Engineer: The feature that catches my eye is the target's very last residue, a proline, because a whole face of the binder's first helix gathers around it. The target is a DUF1877 family protein from Promicromonosporaceae, and the binder is a 75-residue minibinder.

Target sequence: MGIYFALFPVDSDLVQQDEEWLEEYTDARYREFWEWKDDQAAAVDDPRGHVMLRYQHHYMNLINPYLEAAYDIEPYSWFAGEQVGEFYYVKQPDEVTALAATLSRPAGDVRERLDSLARANLDMVGTWTPLEGLQAIGTVQGGTVDQVWELIHALHAELLAFLRRASDGGQTMIGHFSP

Starting design: MRRLRRRVRRIVERILRKIRDYLRDDLGVEVVSVDEKVKLTKRSDGSYLVRVKATFETDDPSSDHYYLFRFPFRA

Folding the sequences together gives this model.
Amino acid sequence: MGIYFALFPVDSDLVQQDEEWLEEYTDARYREFWEWKDDQAAAVDDPRGHVMLRYQHHYMNLINPYLEAAYDIEPYSWFAGEQVGEFYYVKQPDEVTALAATLSRPAGDVRERLDSLARANLDMVGTWTPLEGLQAIGTVQGGTVDQVWELIHALHAELLAFLRRASDGGQTMIGHFSP
Amino acid sequence: MRRLRRRVRRIVERILRKIRDYLRDDLGVEVVSVDEKVKLTKRSDGSYLVRVKATFETDDPSSDHYYLFRFPFRA
């Protein structure tokens, strides 16, 4: 299924806040990433593996409520920035660095707060838990609560590592919602 | 507000079409009906969080599917 949210780091002197430029840039990074995936000789630390971090939409049912519970981050504020067109967002390097610093803080026990926030976010139906979100699109069937938490922590660690890498390079971050 | 709702609806319909195509092409089921609920919540920066719950009835009732997705949207 082709509904994605993706992050693309970019050197700040290259980025243009123009929808056509952003589309061309992100398309090229997407092709570069898949060339890496297809390259049987690629080194483990090949930089092509870091040009994009892409989430299928159902992972947003985990990431958004977790970040809200752990860090008081409004849904999608971590992904969004200055909007360009309807589908692109640009975060400046200081925003990337601030986000990485926030996500580096230890999170306390957030399970009770996460359940409360998930219920509040699903007032249409009252049942949008992280596990239910995964099951709705067939990503995890029959998974345990502990398996969902392991996935949440893995997603958090992956996002933090990606943001830190961009922050260390003083980079701008492009967010792309591909519906 | 009318323009905002039309733009949001177009995005939602694009998403629902992709899910219908996935169900047909990858899972081999045809969608009989879609029931979707869309809620817009205004965020602190004046943008909107669009929340969608969609239930797809298929030609195999043991395989009915529902999808929960959210996306940010600025008017």

Analyst: That proline is P179. The binder's I11, R14, I15 and K18 all touch it, and nearby are the target's M1, G2, I3, F87 and F177. The binder's strands cover a second area, around the target's P75, Y76, N121 and D123. Everything here, shapes and outcomes alike, comes from a structure prediction model; no assay has measured any of it.

Engineer: So the starting sequence is the working design, and each edit is judged against whichever design holds that place. The first step is I11M, in the middle of the helix. Is complex formation with the target favored or disfavored by it?

Analyst: Disfavored, by the prediction, so the working design stays. I11 packs against the target's F87, F177 and P179. The model doesn't settle where M11 goes. Methionine is also hydrophobic but more flexible, which may make it a less dependable filler here.

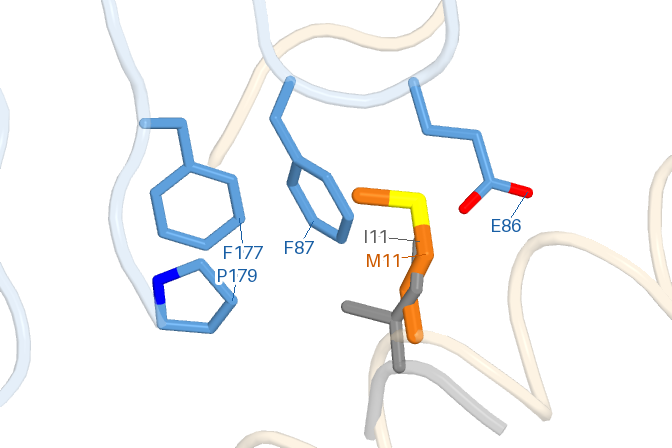
Close-up of I11M, with the old side chain gray, the new one orange and the target's E86, F87, F177 and P179 blue. Dashes in these pictures mark polar contacts in a single prediction; the text follows the consensus of the predictions, so the two can differ.

Engineer: Next is R7I, one turn earlier in the helix. If R7I were the only difference from the working design, would binding remain the same?

Analyst: Yes, it is predicted to remain about the same, and the edit isn't kept. R7 forms a salt bridge with the target's E86, while I7 has only slight contact with it. Isoleucine has no charge to offer a glutamate, yet the loss goes unpunished, so this salt bridge probably contributes little by itself.

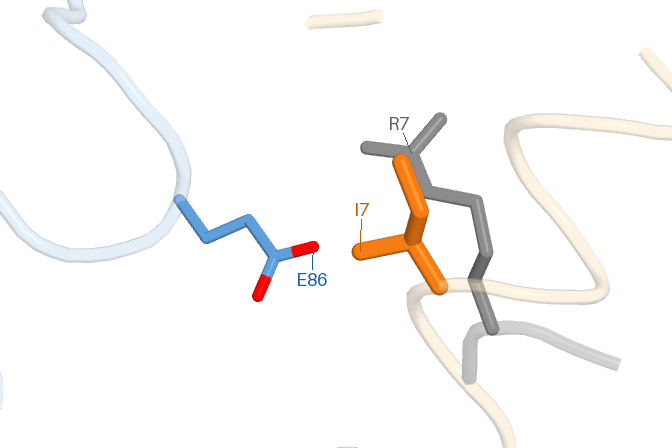
Close-up of R7I, with the target's E86.

Engineer: The next step moves to the first strand, with R43E. Can you tell me whether it improves or worsens binding to the target?

Analyst: It worsens it, by a large predicted margin, and the working design is unchanged. R43's side chain hydrogen-bonds to the target's S77 and to the backbone of P75. E43 has no reliable placement. The edit reverses the charge, and the target's E74 is close by, so repulsion is a likely part of the cost.

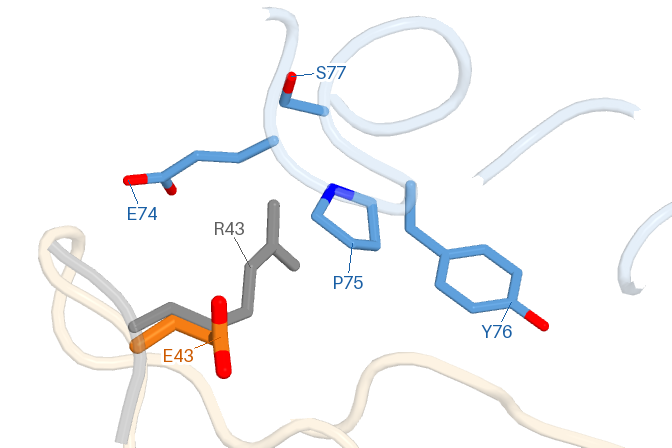
Close-up of R43E, with the target's E74, P75, Y76 and S77.

Engineer: Back on the helix, I15D puts a charge one turn after I11. Could it weaken the interaction with the target?

Analyst: Yes, the model expects it to be far weaker, so the edit is dropped. I15 packs on the target's I3 and P179, both nonpolar. D15 has no settled position. A buried aspartate would gain nothing from such neighbors, which probably explains the drop.

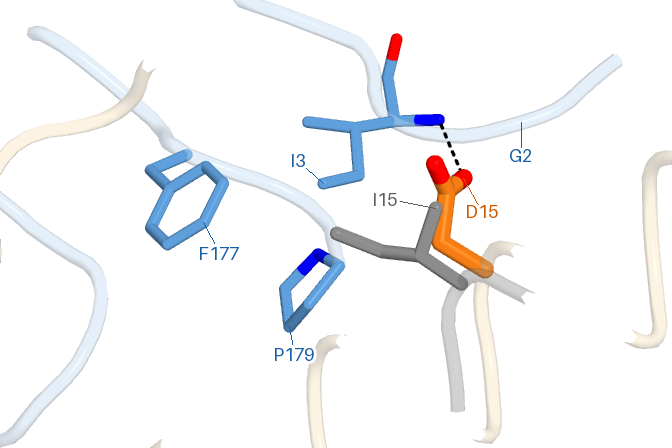
Close-up of I15D, with the target's G2, I3, F177 and P179.

Engineer: Now F69A, in the third strand. Is complex formation favored or disfavored?

Analyst: Disfavored, according to the prediction, and the working design stands. The contacts don't explain why: F69 has no lasting contact with the target, and A69 isn't placed with confidence either. Alanine removes most of a large side chain, but what that side chain was supporting is unclear.

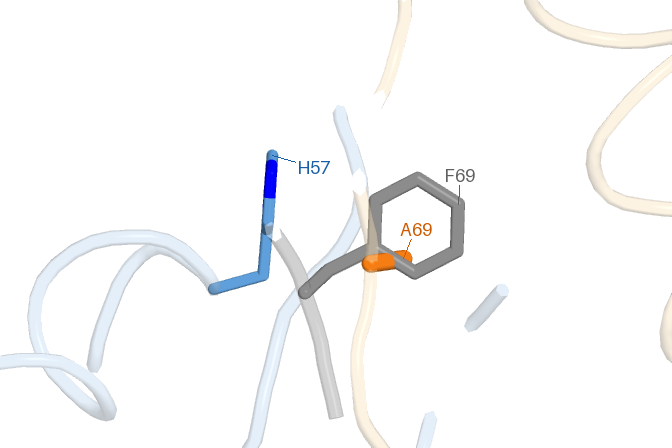
Close-up of F69A, with the target's H57.

Engineer: The following step is F73Q, near the end of the same strand. If that were the only difference from the working design, would binding remain the same?

Analyst: No, it is predicted to increase, and by a lot, so F73Q joins the working design. F73 only grazes the target's E86. Q73 hydrogen-bonds to the target's Q83 and Y89 and to the backbone of E86. R7 now packs on E86 instead of forming its salt bridge. A polar side chain probably suits this polar spot better than a phenylalanine does.

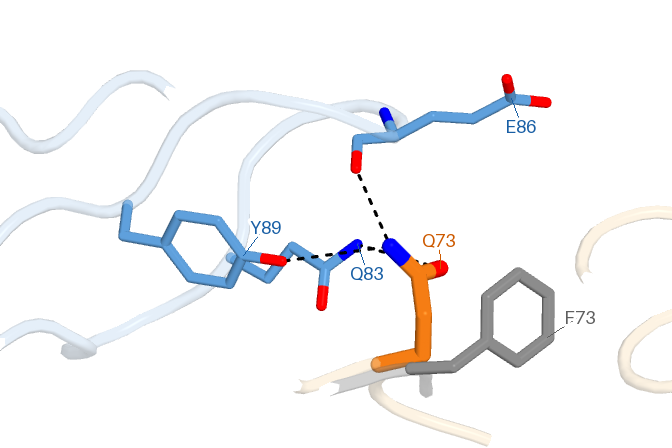
Close-up of F73Q, with the target's Q83, E86 and Y89.

Engineer: With Q73 in place, the next edit is K53F, in the second strand. Does it improve or worsen binding to the target?

Analyst: Neither; the prediction is neutral, and K53 stays. K53 packs on the target's M124, and F53 packs on M124 and V125. An aromatic ring suits these hydrophobic neighbors, but the extra contact doesn't register as a gain here.

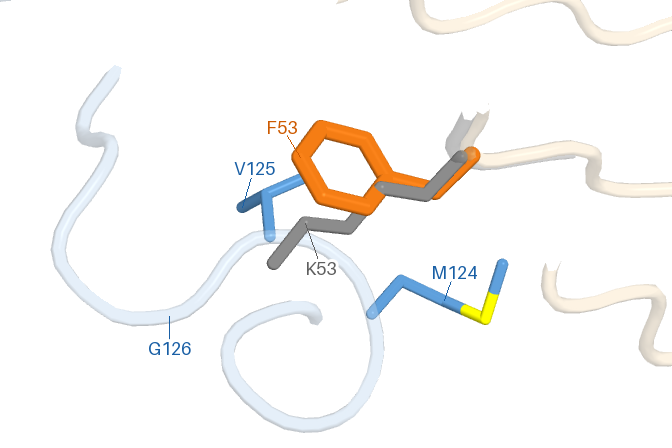
Close-up of K53F, with the target's M124, V125 and G126.

Engineer: This step joins two edits, V38S/R74Q, one in the first strand and one in the loop after the third. Could the pair weaken the interaction with the target?

Analyst: Yes, the pair is predicted to weaken it greatly, and neither edit is kept. V38 has no steady contact with the target. R74 packs on the target's Q83 and hydrogen-bonds to it through its own backbone. Neither new side chain is placed reliably. Glutamine is shorter than arginine and uncharged, which may matter, but the two edits can't be told apart.

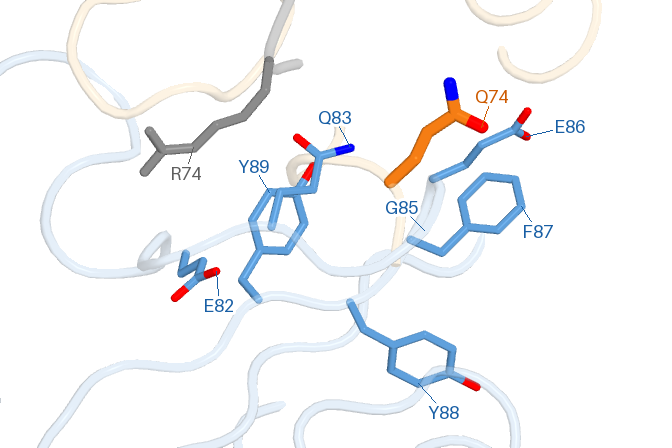
Close-up of R74Q, the variant laid onto the earlier design's pose, with the target's E82, Q83, G85, E86, F87, Y88 and Y89.

Engineer: R70S comes next, in the third strand. Is complex formation favored or disfavored?

Analyst: Favored, in the model's ranking, so R70S is carried forward alongside Q73. R70 packs on the target's Y76 and bonds to it through its backbone. S70 keeps the backbone bond and adds a hydrogen bond from its side chain to Y76. On the helix, I11 loses P179 and R14 loses its bond to that residue's backbone. A small polar side chain seems a good match for the tyrosine.

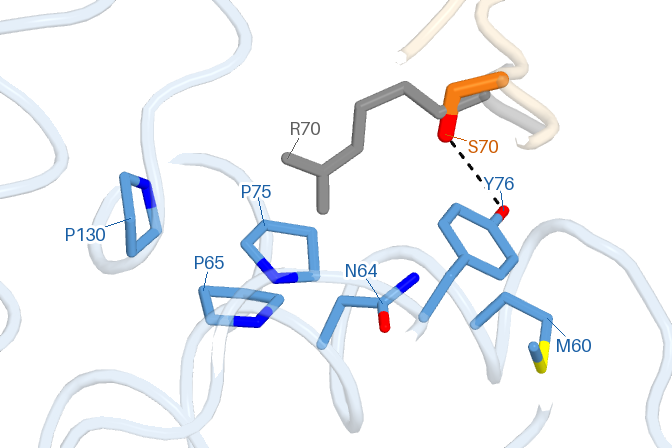
Close-up of R70S, with the target's M60, N64, P65, P75, Y76 and P130.

Engineer: I11M returns, now on this changed background. If it were the only difference from the working design, would binding remain the same?

Analyst: Yes, this time it is predicted to remain about the same, and I11 stays. I11 packs on the target's F87 and F177; M11 packs on E86 and F87, while I15 picks up F177. The methionine is still hydrophobic, and its neighbor's new contact may offset what it loses. The position looks more tolerant here than it did at the start.

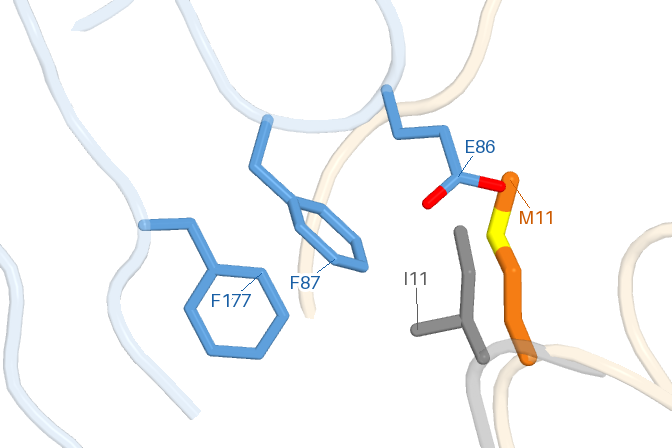
Close-up of I11M on the later design, with the target's E86, F87 and F177.

Engineer: K53F also returns, paired with F69I. Does K53F/F69I improve or worsen binding to the target?

Analyst: It improves it, by the prediction, and both edits enter the working design. K53 has only faint contact with the target's M124, whereas F53 packs on M124 and V125. F69 packs on the target's I3 and H57, and I69 keeps only H57. On the helix, I11 and R14 regain P179, and K18 packs on G2. Both new side chains are hydrophobic, which may suit their surroundings, but the gain belongs to the pair.

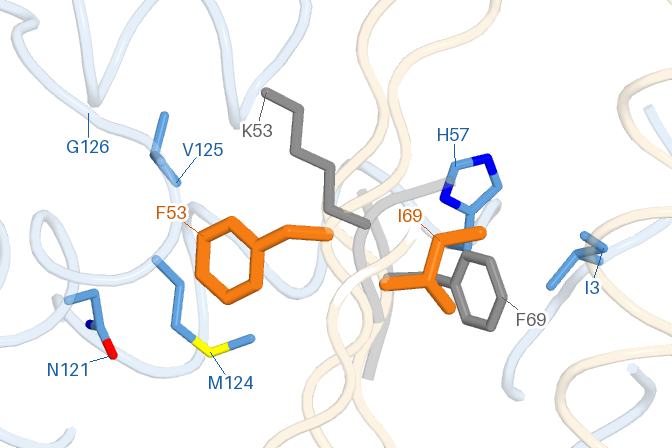
Close-up of F69I and K53F, with the target's I3, H57, N121, M124, V125 and G126.

Engineer: Back to the helix for K18I. Could it weaken the interaction with the target?

Analyst: Unlikely; the prediction has it staying similar, and K18 remains. K18 hydrogen-bonds to the backbones of the target's G2 and P179 and packs on G2, I3 and P179. I18 can't make those bonds but still packs on I3 and P179. That remaining hydrophobic contact may make up for the lost polar ones.

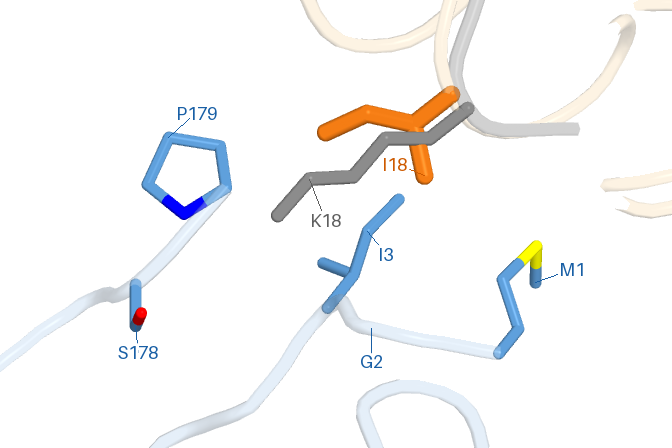
Close-up of K18I, with the target's M1, G2, I3, S178 and P179.

Engineer: Y22D is one turn further along the helix. Is complex formation favored or disfavored?

Analyst: Neither; predicted formation is essentially unaffected, so Y22 stays. Y22 packs on the target's M1, and D22 scarcely meets M1 or G2. K18 loses its backbone bonds, while I19 gains packing on I3. Aspartate is a poor partner for a methionine, so the flat result suggests that Y22's contact carries little weight.

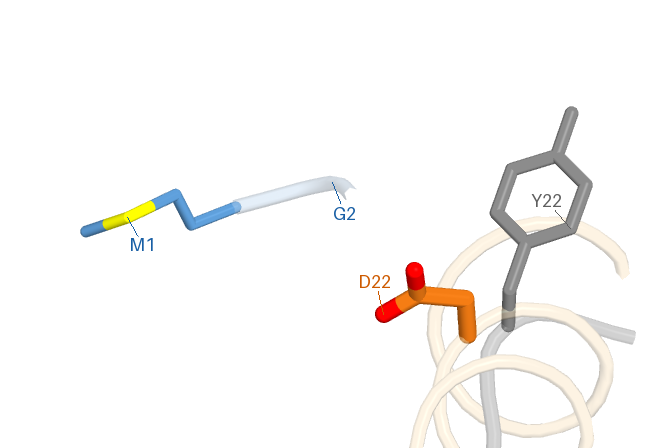
Close-up of Y22D, with the target's M1 and G2.

Engineer: Then R10L, near the start of the helix. If it were the only difference from the working design, would binding remain the same?

Analyst: Yes, about the same, as predicted, and the edit isn't adopted. R10 forms a salt bridge with the target's E86, and L10 has no steady contact. The binder's K39 also loses its salt bridge with D123. Leucine can't pair with a glutamate, so this charge pair, like R7's earlier one, seems dispensable.

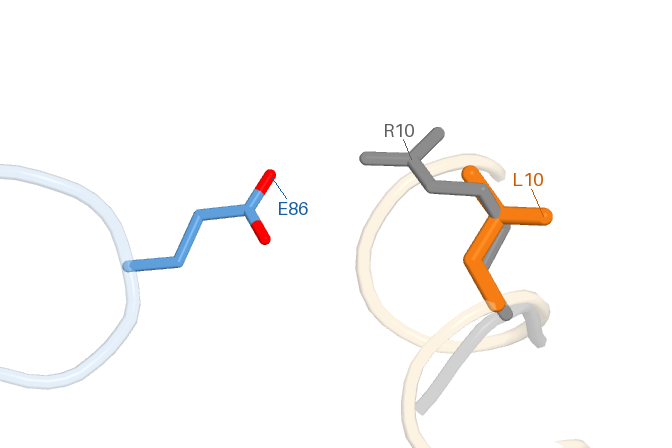
Close-up of R10L, with the target's E86.

Engineer: The next step is another pair, I15F/R51Y, one edit on the helix and one in the second strand. Does it improve or worsen binding to the target?

Analyst: It worsens it, with a large predicted drop, and the working design holds. I15 packs on the target's I3 and P179; F15 touches both and F177 as well. R51 hydrogen-bonds to N121, while Y51 packs on W128 instead. R14 loses its bond to P179's backbone, and K39 its salt bridge with D123. Phenylalanine is bulkier than isoleucine and may crowd the site, but the pair hides which edit does the harm.

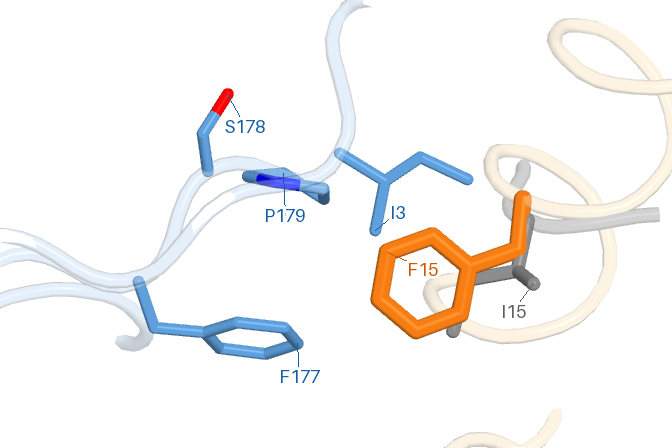
Close-up of I15F, with the target's I3, F177, S178 and P179.

Engineer: Now I19P/L68R, on the helix and in the third strand. Could this pair weaken the interaction with the target?

Analyst: Yes, it is predicted to be weaker, and neither edit is kept. I19 packs on the target's M1, and P19 has no steady contact. L68 packs on N61 and bonds to it through its backbone; R68 packs on W128 instead. Proline tends to disrupt helices, a plausible cause, though L68R could be responsible too.

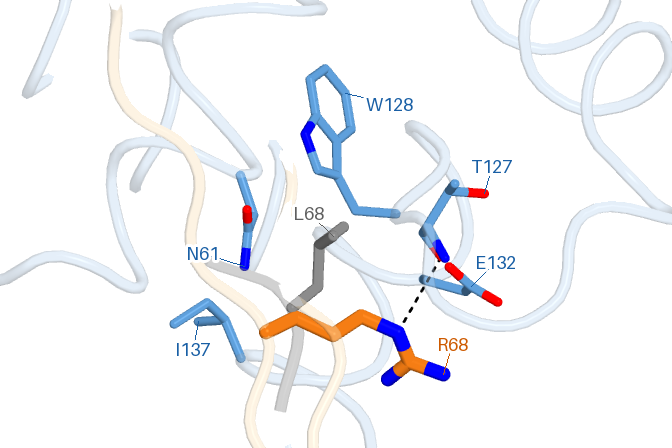
Close-up of L68R, with the target's N61, T127, W128, E132 and I137.

Engineer: And R7H/F71M, at the start of the helix and in the third strand?

Analyst: Disfavored, and strongly so in the prediction; the working design stays as it is. R7 and H7 both pack on the target's E86. F71 packs on F5 and F177, whereas M71 packs on F87 and F177. I11 and I15 also lose P179. Giving up an aromatic ring among phenylalanines may hurt, but the two edits aren't separated.

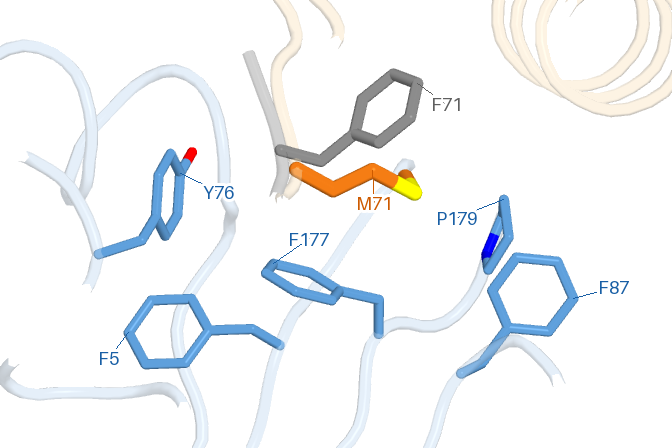
Close-up of F71M, with the target's F5, Y76, F87, F177 and P179.

Engineer: Which design is the overall best, then?

Analyst: The one carrying F73Q, R70S, K53F and F69I, predicted to bind far better than the starting design.

Final design: MRRLRRRVRRIVERILRKIRDYLRDDLGVEVVSVDEKVKLTKRSDGSYLVRVFATFETDDPSSDHYYLISFPQRA

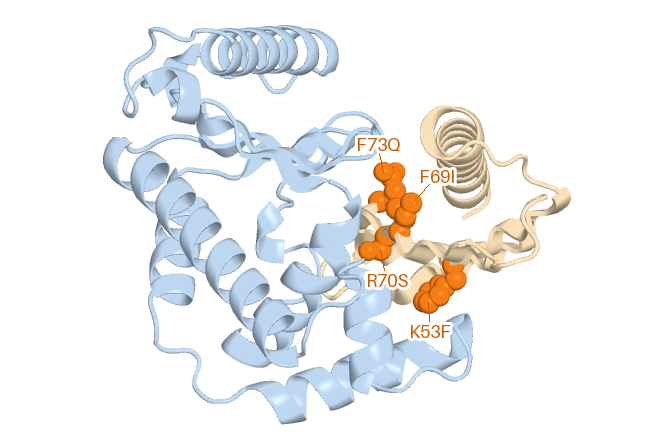
The whole final complex, with the target pale blue, the binder pale orange and the side chains that differ from the start shown as orange spheres.

Engineer: What does this target want from a binder?

Analyst: The predictions favor a hydrophobic helix face against the target's I3, F87, F177 and P179. Position 15 should be isoleucine: aspartate is strongly disfavored, and phenylalanine fails too, though only alongside R51Y. Position 11 needs a hydrophobic side chain, with isoleucine the safer choice, since methionine ranges from worse to neutral.

On the strands, position 43 wants arginine for P75 and S77, and a negative charge there should be avoided. Position 70 suits a small polar serine beside Y76, and position 73 a glutamine that can hydrogen-bond around Q83 and E86. At position 69, alanine is disfavored, while isoleucine appears in a favored pair with F53. That phenylalanine is neutral when tried alone on an earlier design.

Some contacts matter less than they look. Single edits that remove the salt bridges to E86, K18's backbone bonds or Y22's packing on M1 leave the prediction about level. I'd keep F71, R74, L68 and I19 as a precaution, because changes there appear only in losing pairs and their separate effects remain unknown.